A nanobody against a rhodanese-like domain

The surface we are looking at belongs to a rhodanese-like domain-containing protein from Pseudomonadota. The nanobody covered a patch where helices, strands and loops meet, and where charged side chains lie among hydrophobic ones. Every structure and every binding outcome here came from computation, and nothing was measured at the bench.

The target had this sequence: MSKSSAERVAAAKAEIESVDVETAKGLIGNNRYVFVDVRDSAELEAGKIPGSVHSHRGGLEFALDAASDFRNPELTGGRTLVMVCGSGGRAALATKLAIEFGHPAVCLEGGMKAWIGADGPLSGA

The starting nanobody had this one: QVQLQESGGGLVQAGGSLRLSCAVSGITSSIKVMYWYRQAPGKQRELVAIILIGGNTNYADSAKGRFTISRDNTKNTVYLQMDNLKPEDTAVYYCNALKNLVEYWGQGTQVTVSS

Predicted structure:
Amino acid sequence: MSKSSAERVAAAKAEIESVDVETAKGLIGNNRYVFVDVRDSAELEAGKIPGSVHSHRGGLEFALDAASDFRNPELTGGRTLVMVCGSGGRAALATKLAIEFGHPAVCLEGGMKAWIGADGPLSGA
Amino acid sequence: QVQLQESGGGLVQAGGSLRLSCAVSGITSSIKVMYWYRQAPGKQRELVAIILIGGNTNYADSAKGRFTISRDNTKNTVYLQMDNLKPEDTAVYYCNALKNLVEYWGQGTQVTVSS
Repeated sequence: MSKSSAERVAAAKAEIESVDVETAKGLIGNNRYVFVDVRDSAELEAGKIPGSVHSHRGGLEFALDAASDFRNPELTGGRTLVMVCGSGGRAALATKLAIEFGHPAVCLEGGMKAWIGADGPLSGA
Repeated sequence: QVQLQESGGGLVQAGGSLRLSCAVSGITSSIKVMYWYRQAPGKQRELVAIILIGGNTNYADSAKGRFTISRDNTKNTVYLQMDNLKPEDTAVYYCNALKNLVEYWGQGTQVTVSS
């Protein structure tokens, strides 16, 4: 019996750590962390977290794999990945995936919706 | 503060077994993901095994079929059972965790596998 998307997100959230927006704001500019935006390219046009790395959810398995020719060195360098999407569902799944590749990772609770609602800094708008 | 303490390393003959432990202290809640890494002399640290709080595990190719990661929720302890050990398994083994955005490492335990 296959799980629904909501069930898959809930299962991921039970096994990962999340960070609230106020704590995450304090990480901007801290070299031990990197925000990873897994939204589609079109979604970034309304703004992104300053200094974030874009890695679209559809290519993420290859970007995270240090042995892949398609790896993204910004994701495989040992920094803690703070995974970001629109409202948190895609980021929760992405966080679990990153952990399974051996990368330290947390999920931004509530995604960009919560970030913007809490007046989080934006760039690239 | 969160502390990770590895134990169970030692000298063992090829084909033998060891069970490593990683005791977690200084926390009030369980850590959701735990890792075992190893580092042989002159080599980069490499991932060995992963265990998530829900019981899901993952293994590096070099460990599959020989190593088993497990956890005891009541003792806040993670184990690495290493069977059919080979000389190339000789390394310092480290447990690692992320809690509240902070990455913690144990001090490491030496495993030496003689031929």

Numbering runs sequentially along each chain and follows no antibody scheme. At the start, the binder's CDR1 laid K32 along target residues A14 to E17, while CDR2 covered the target's E15, I99 and G102. From CDR3, K99 paired with the target's E17, and L101 sat among its V19, L27, Y33 and V106. Each step was made on the best design so far, the current lead, and judged against it.

In step one, the Y35→D/E103→D replacements severely compromised predicted affinity. Y35 in CDR1 had only grazed the target's P104, and E103 in CDR3 its R32, yet the variant could not be placed reliably on the target. Such light contacts hardly explained the loss, and neither replacement could be singled out.

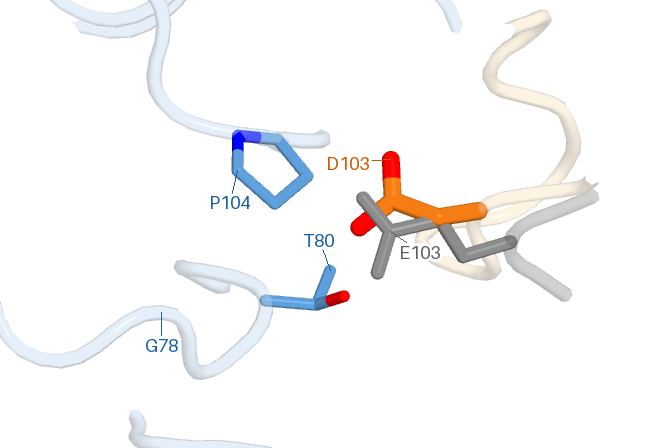
E103→D is laid onto the earlier pose near target G78, T80 and P104, with the old side chain gray, the new one orange and the target's residues blue. Throughout, dashed lines are the polar contacts of just the one model drawn; a bond that most other predictions lack is treated as absent in the text.

For step two, I50→T/L101→W, the computed change in binding was a large decrease. I50 in CDR2 had rested on the target's I99 and G102, and L101 in the hydrophobic cluster around the target's L27. No dependable pose remained. Threonine may have offered too little hydrophobic surface, or tryptophan too much bulk.

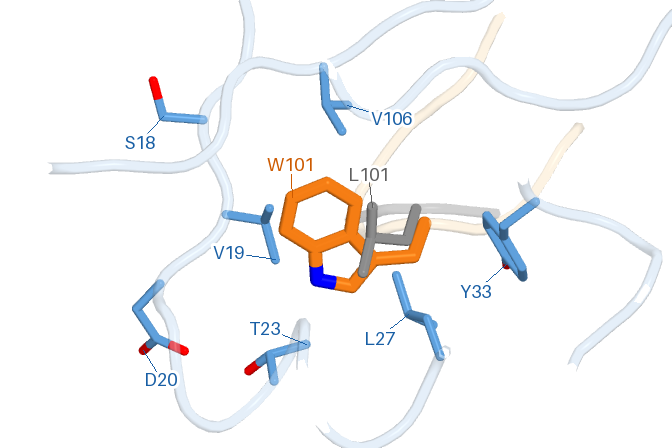
L101→W is laid onto the earlier pose among target V19, T23, L27, Y33 and V106.

Against the target, the K32→W/I53→H variant of step three was predicted to perform far worse than the current lead. K32 had followed the target's A14 to E17 and hydrogen-bonded to the backbone of its I16, while I53 in CDR2 leaned on its E15. The variant found no convincing fit. A rigid ring plausibly suited this acidic stretch less than a flexible, positive lysine, although the histidine may have contributed.

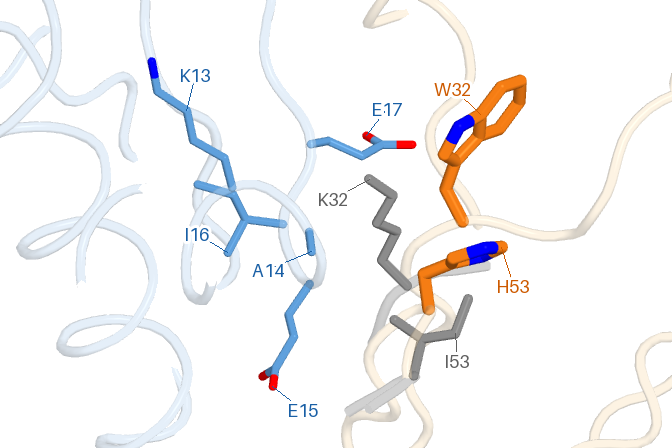
K32→W/I53→H appears beside target residues K13 to E17.

Under L52→W, step four, the modelled interface became much stronger. Leucine at this CDR2 position had touched the target's E15 and I99. Tryptophan kept both and reached its K96 and E100, presumably because the broad ring could lie across their aliphatic stems. Elsewhere, the binder's Y35 settled on target I99, and its E103 on target P104. This variant became the current lead.

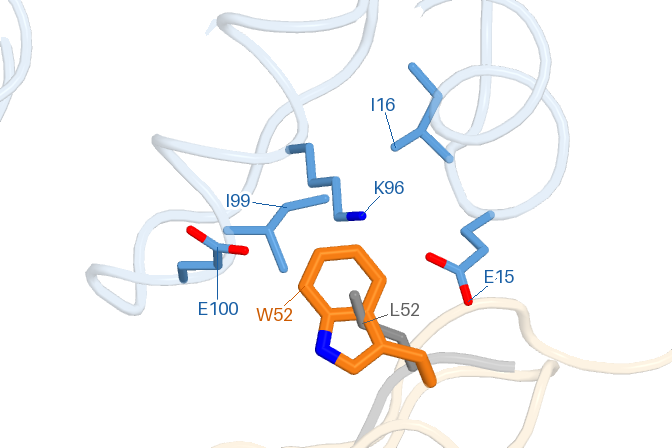
L52→W is shown with target E15, I16, K96, I99 and E100.

In step five, the K99→R replacement left predicted affinity about where it was. In the current lead, this CDR3 lysine only brushed the target's E17, and arginine, with the same charge, did likewise. A new contact between binder L98 and target A105 brought no evident benefit, and the replacement was not kept.

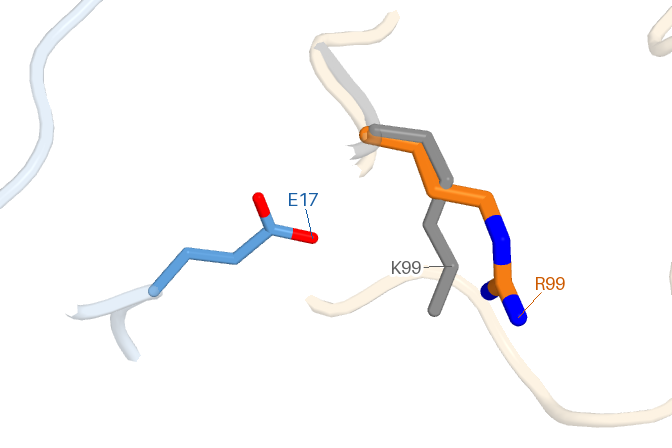
K99→R is shown beside target E17.

For step six, K99→R/V102→P, the computed change in binding was an increase. V102 in CDR3 had made no lasting contact, whereas proline lay against the target's L27 and Y33, and R99 now formed a salt bridge with its E17. The binder's K32 rearranged its hydrogen bonds, leaving target A14 and I16 for K13 and E17, and its Y35 left target I99. Since arginine alone had changed little, the proline seemed to make the difference, perhaps by stiffening the loop in a shape that also positioned R99. Both replacements were carried forward.

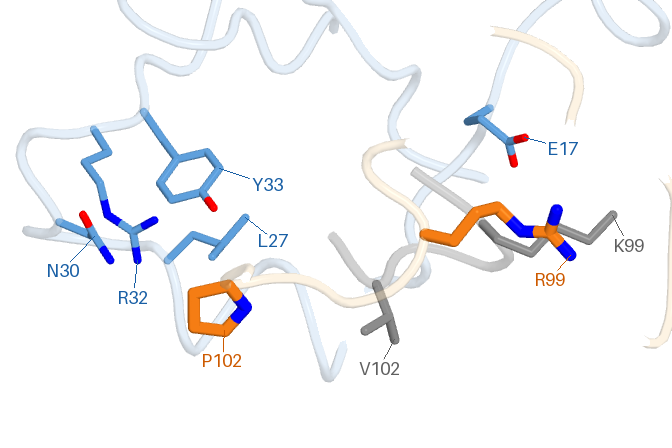
K99→R/V102→P is shown with target E17, L27, N30, R32 and Y33, with the old binder laid onto the new pose.

The S29→D/W52→L variant of step seven was predicted to outperform the current lead, and took its place. Position 29 in CDR1 had no stable contact before or after. Returning to leucine at 52 kept the target's I99 but gave up its E15 and E100, while binder I53 and N58 gained contacts with target E15 and G102, respectively. So the tryptophan that had helped earlier was dispensable here. The contacts did not clearly explain the gain, and neither replacement could claim it alone.

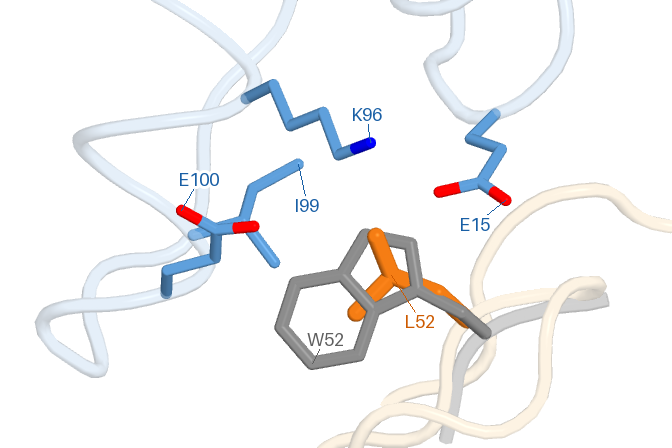
W52→L is shown with target E15, K96, I99 and E100.

Under I31→V/P102→R, step eight, the modelled interface became much weaker. Either residue at 31, in CDR1, merely skimmed the target's E17. Arginine at 102 lost the proline's hold on target L27 and Y33, and binder R99 lost its salt bridge, while new hydrogen bonds elsewhere did not compensate. Removing the proline was the likelier cause, though it was not tested alone.

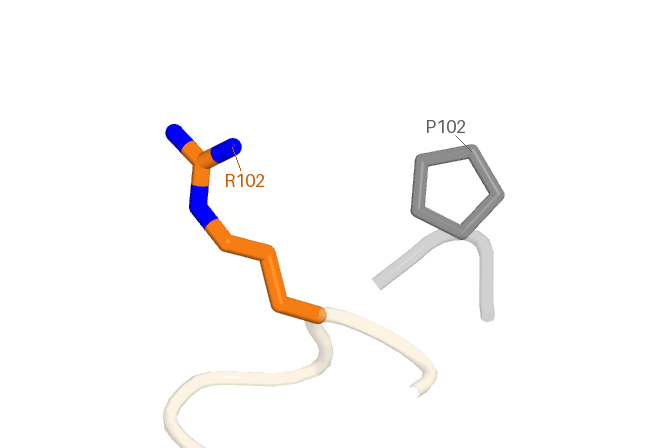
P102→R is shown with the old binder laid onto the new pose and no target residue near enough to draw.

In step nine, the I53→S replacement spared predicted affinity without improving it. Isoleucine had pressed on the target's E15, and the smaller serine only just reached its A14 and E15. The binder's V33 gained a backbone hydrogen bond with target E15, while its P102 slipped off target Y33. These and other small shifts may have cancelled out, and the current lead stood.

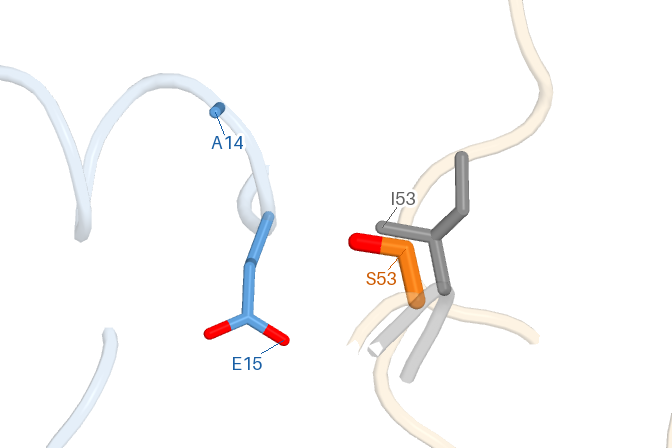
I53→S is shown beside target A14 and E15.

For step ten, I53→V, computed binding was essentially unchanged. Valine still rested on the target's E15, and the backbone of binder G54 gained a hydrogen bond to that residue, while P102 again left target Y33. Position 53 thus appeared tolerant of smaller side chains, polar or not. Isoleucine stayed.

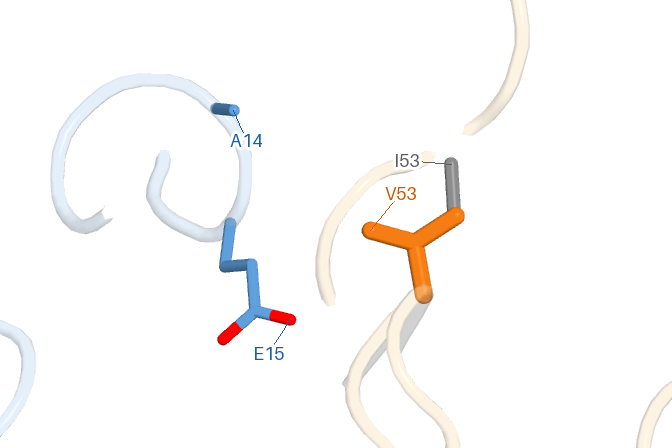
I53→V is shown beside target A14 and E15.

Against the target, step eleven's I50→W/L98→Q variant was expected to perform far worse than the current lead. Tryptophan kept the contacts with target I99 and G102 and added a hydrogen bond to the I99 backbone. Glutamine in CDR3 lay on target P104, as leucine had. However, binder Y35 lost its bond to the backbone of target A105, and binder N58 let go of target E100 and G102. One reading is that extra bulk displaced these neighbours, and another is that a polar glutamine covered P104 less well.

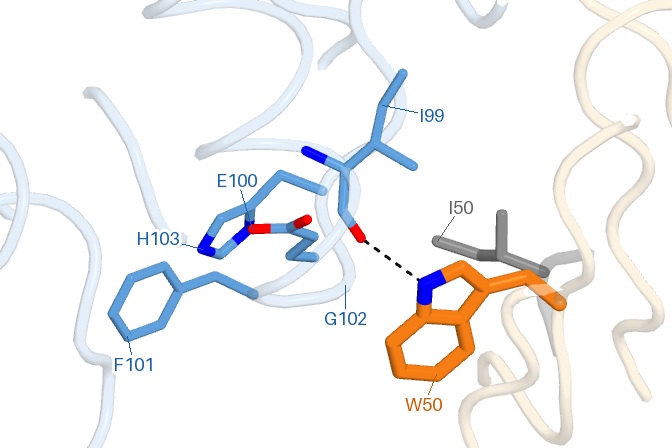
I50→W is shown with target residues I99 to H103.

Under Y35→L/L98→V, step twelve, the predicted interface weakened greatly. Both original residues had lain against the target's P104, and Y35 had hydrogen-bonded to the backbone of its A105. Leucine has no hydroxyl for such a bond, and valine has a shorter reach, which may be why no trustworthy pose emerged.

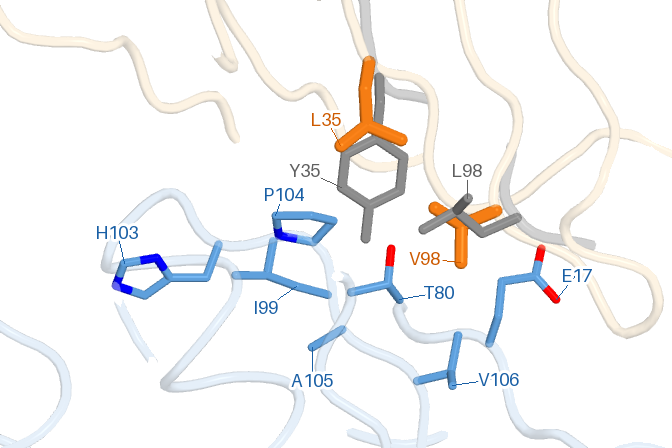
Y35→L/L98→V is shown with target residues including H103, P104, A105 and V106.

In step thirteen, the L52→R replacement made little difference to predicted affinity. Arginine retained leucine's contact with target I99 and formed salt bridges with its E15 and E100, but also came up against its positive K96. That repulsion, together with the cost of stripping water from charges, may have offset the new pairings. The current lead kept its leucine.

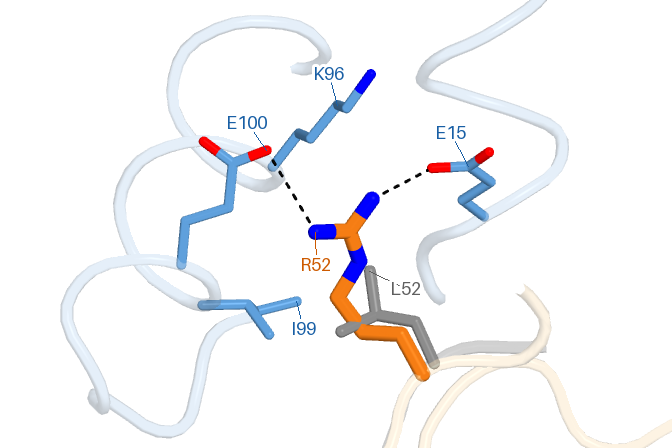
L52→R is shown among target E15, K96, I99 and E100.

For step fourteen, R99→T/L101→K, computed binding fell steeply, and the variant had no reliable placement. R99 had paired with the target's E17, which a short, neutral threonine could not do in the same way. L101 had nestled among the target's V19, L27, Y33 and V106, an unwelcoming place for a charge. Either replacement might have been enough.

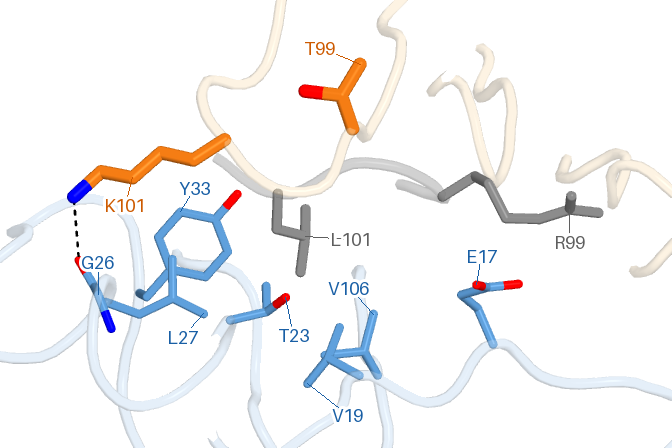
R99→T/L101→K is shown with target residues including E17, V19, L27, Y33 and V106.

The D29→S/P102→T variant of step fifteen was predicted to fall far behind the current lead. Position 29 still had no persistent partner. Threonine at 102 lost the contacts with target L27 and Y33, binder R99 parted from target E17, and binder Y35 lost its bond to target A105. The echo of step eight suggested that proline supported the surrounding interface, though a role for D29 could not be excluded.

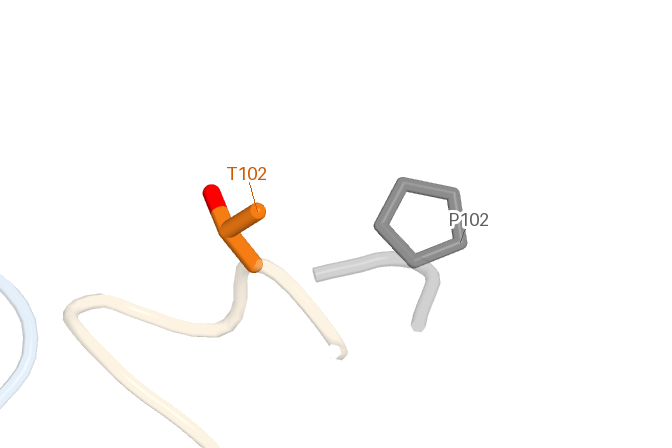
P102→T is shown with the old binder laid onto the new pose and no target residue within drawing range.

Under R99→K/P102→N, step sixteen, the modelled interface became far weaker. Lysine preserved the salt bridge with target E17, but asparagine only grazed the target's R32 and Y33, where proline had sat against its L27 and Y33. The binder's K32 and Y35 also changed partners. Keeping the charge pair was not sufficient, which again pointed toward the proline without isolating it.

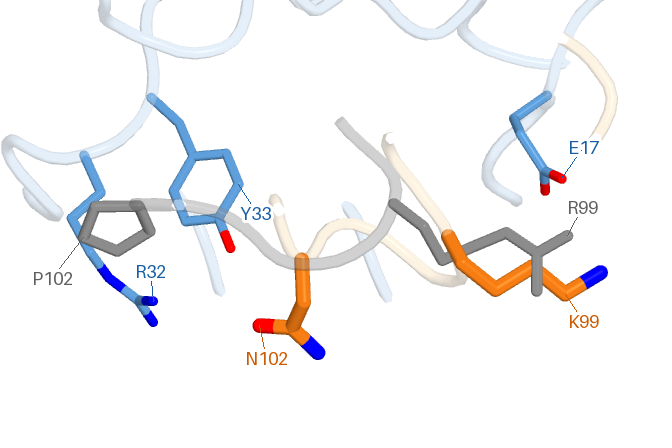
R99→K/P102→N is shown with target E17, R32 and Y33, with the old binder laid onto the new pose.

The best design overall was therefore the one from step seven. It differed from the start by S29→D/K99→R/V102→P, since position 52 had returned to leucine. It was predicted to bind far better than the starting nanobody, with a confidently modelled interface.

Its sequence was: QVQLQESGGGLVQAGGSLRLSCAVSGITDSIKVMYWYRQAPGKQRELVAIILIGGNTNYADSAKGRFTISRDNTKNTVYLQMDNLKPEDTAVYYCNALRNLPEYWGQGTQVTVSS

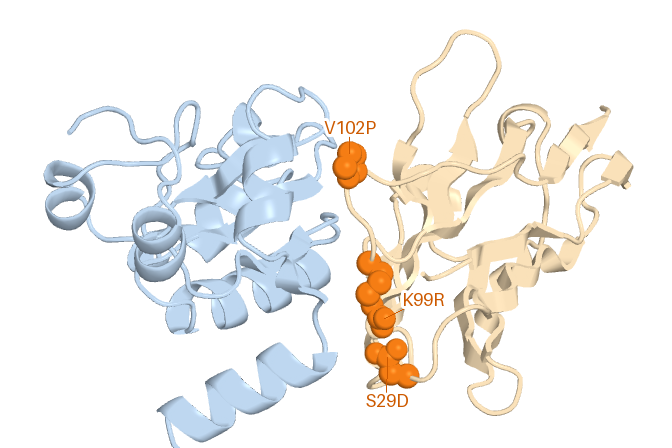
The whole final complex is shown with the target pale blue, the binder pale orange and the side chains of S29→D/K99→R/V102→P as orange spheres.

So what did this target want from a binder? In CDR3, the predictions favored compact hydrophobic side chains, L101 and P102, over the target's L27 and Y33. These were flanked by complementary charges, with R99 facing target E17 and E103 facing target R32. In CDR1, they favored keeping a long, flexible K32 along the target's K13 to E17, and a tyrosine at 35 that bonded to the target's backbone and shared its P104 with binder L98. Modest aliphatic residues, the binder's V33, I50 and L52, covered target I99, with N58 bonding to the target's backbone nearby. Positions 52 and 53 allowed some variety, and the contribution of D29 remained unexplained.

The warnings all came from paired replacements, so they applied less surely to any one residue. With that caution, the predictions argued against giving up the proline at 102, putting charge or bulk at 101, placing tryptophan at 32 or 50, and shrinking the side chains at 35, 50 and 98 or making them more polar.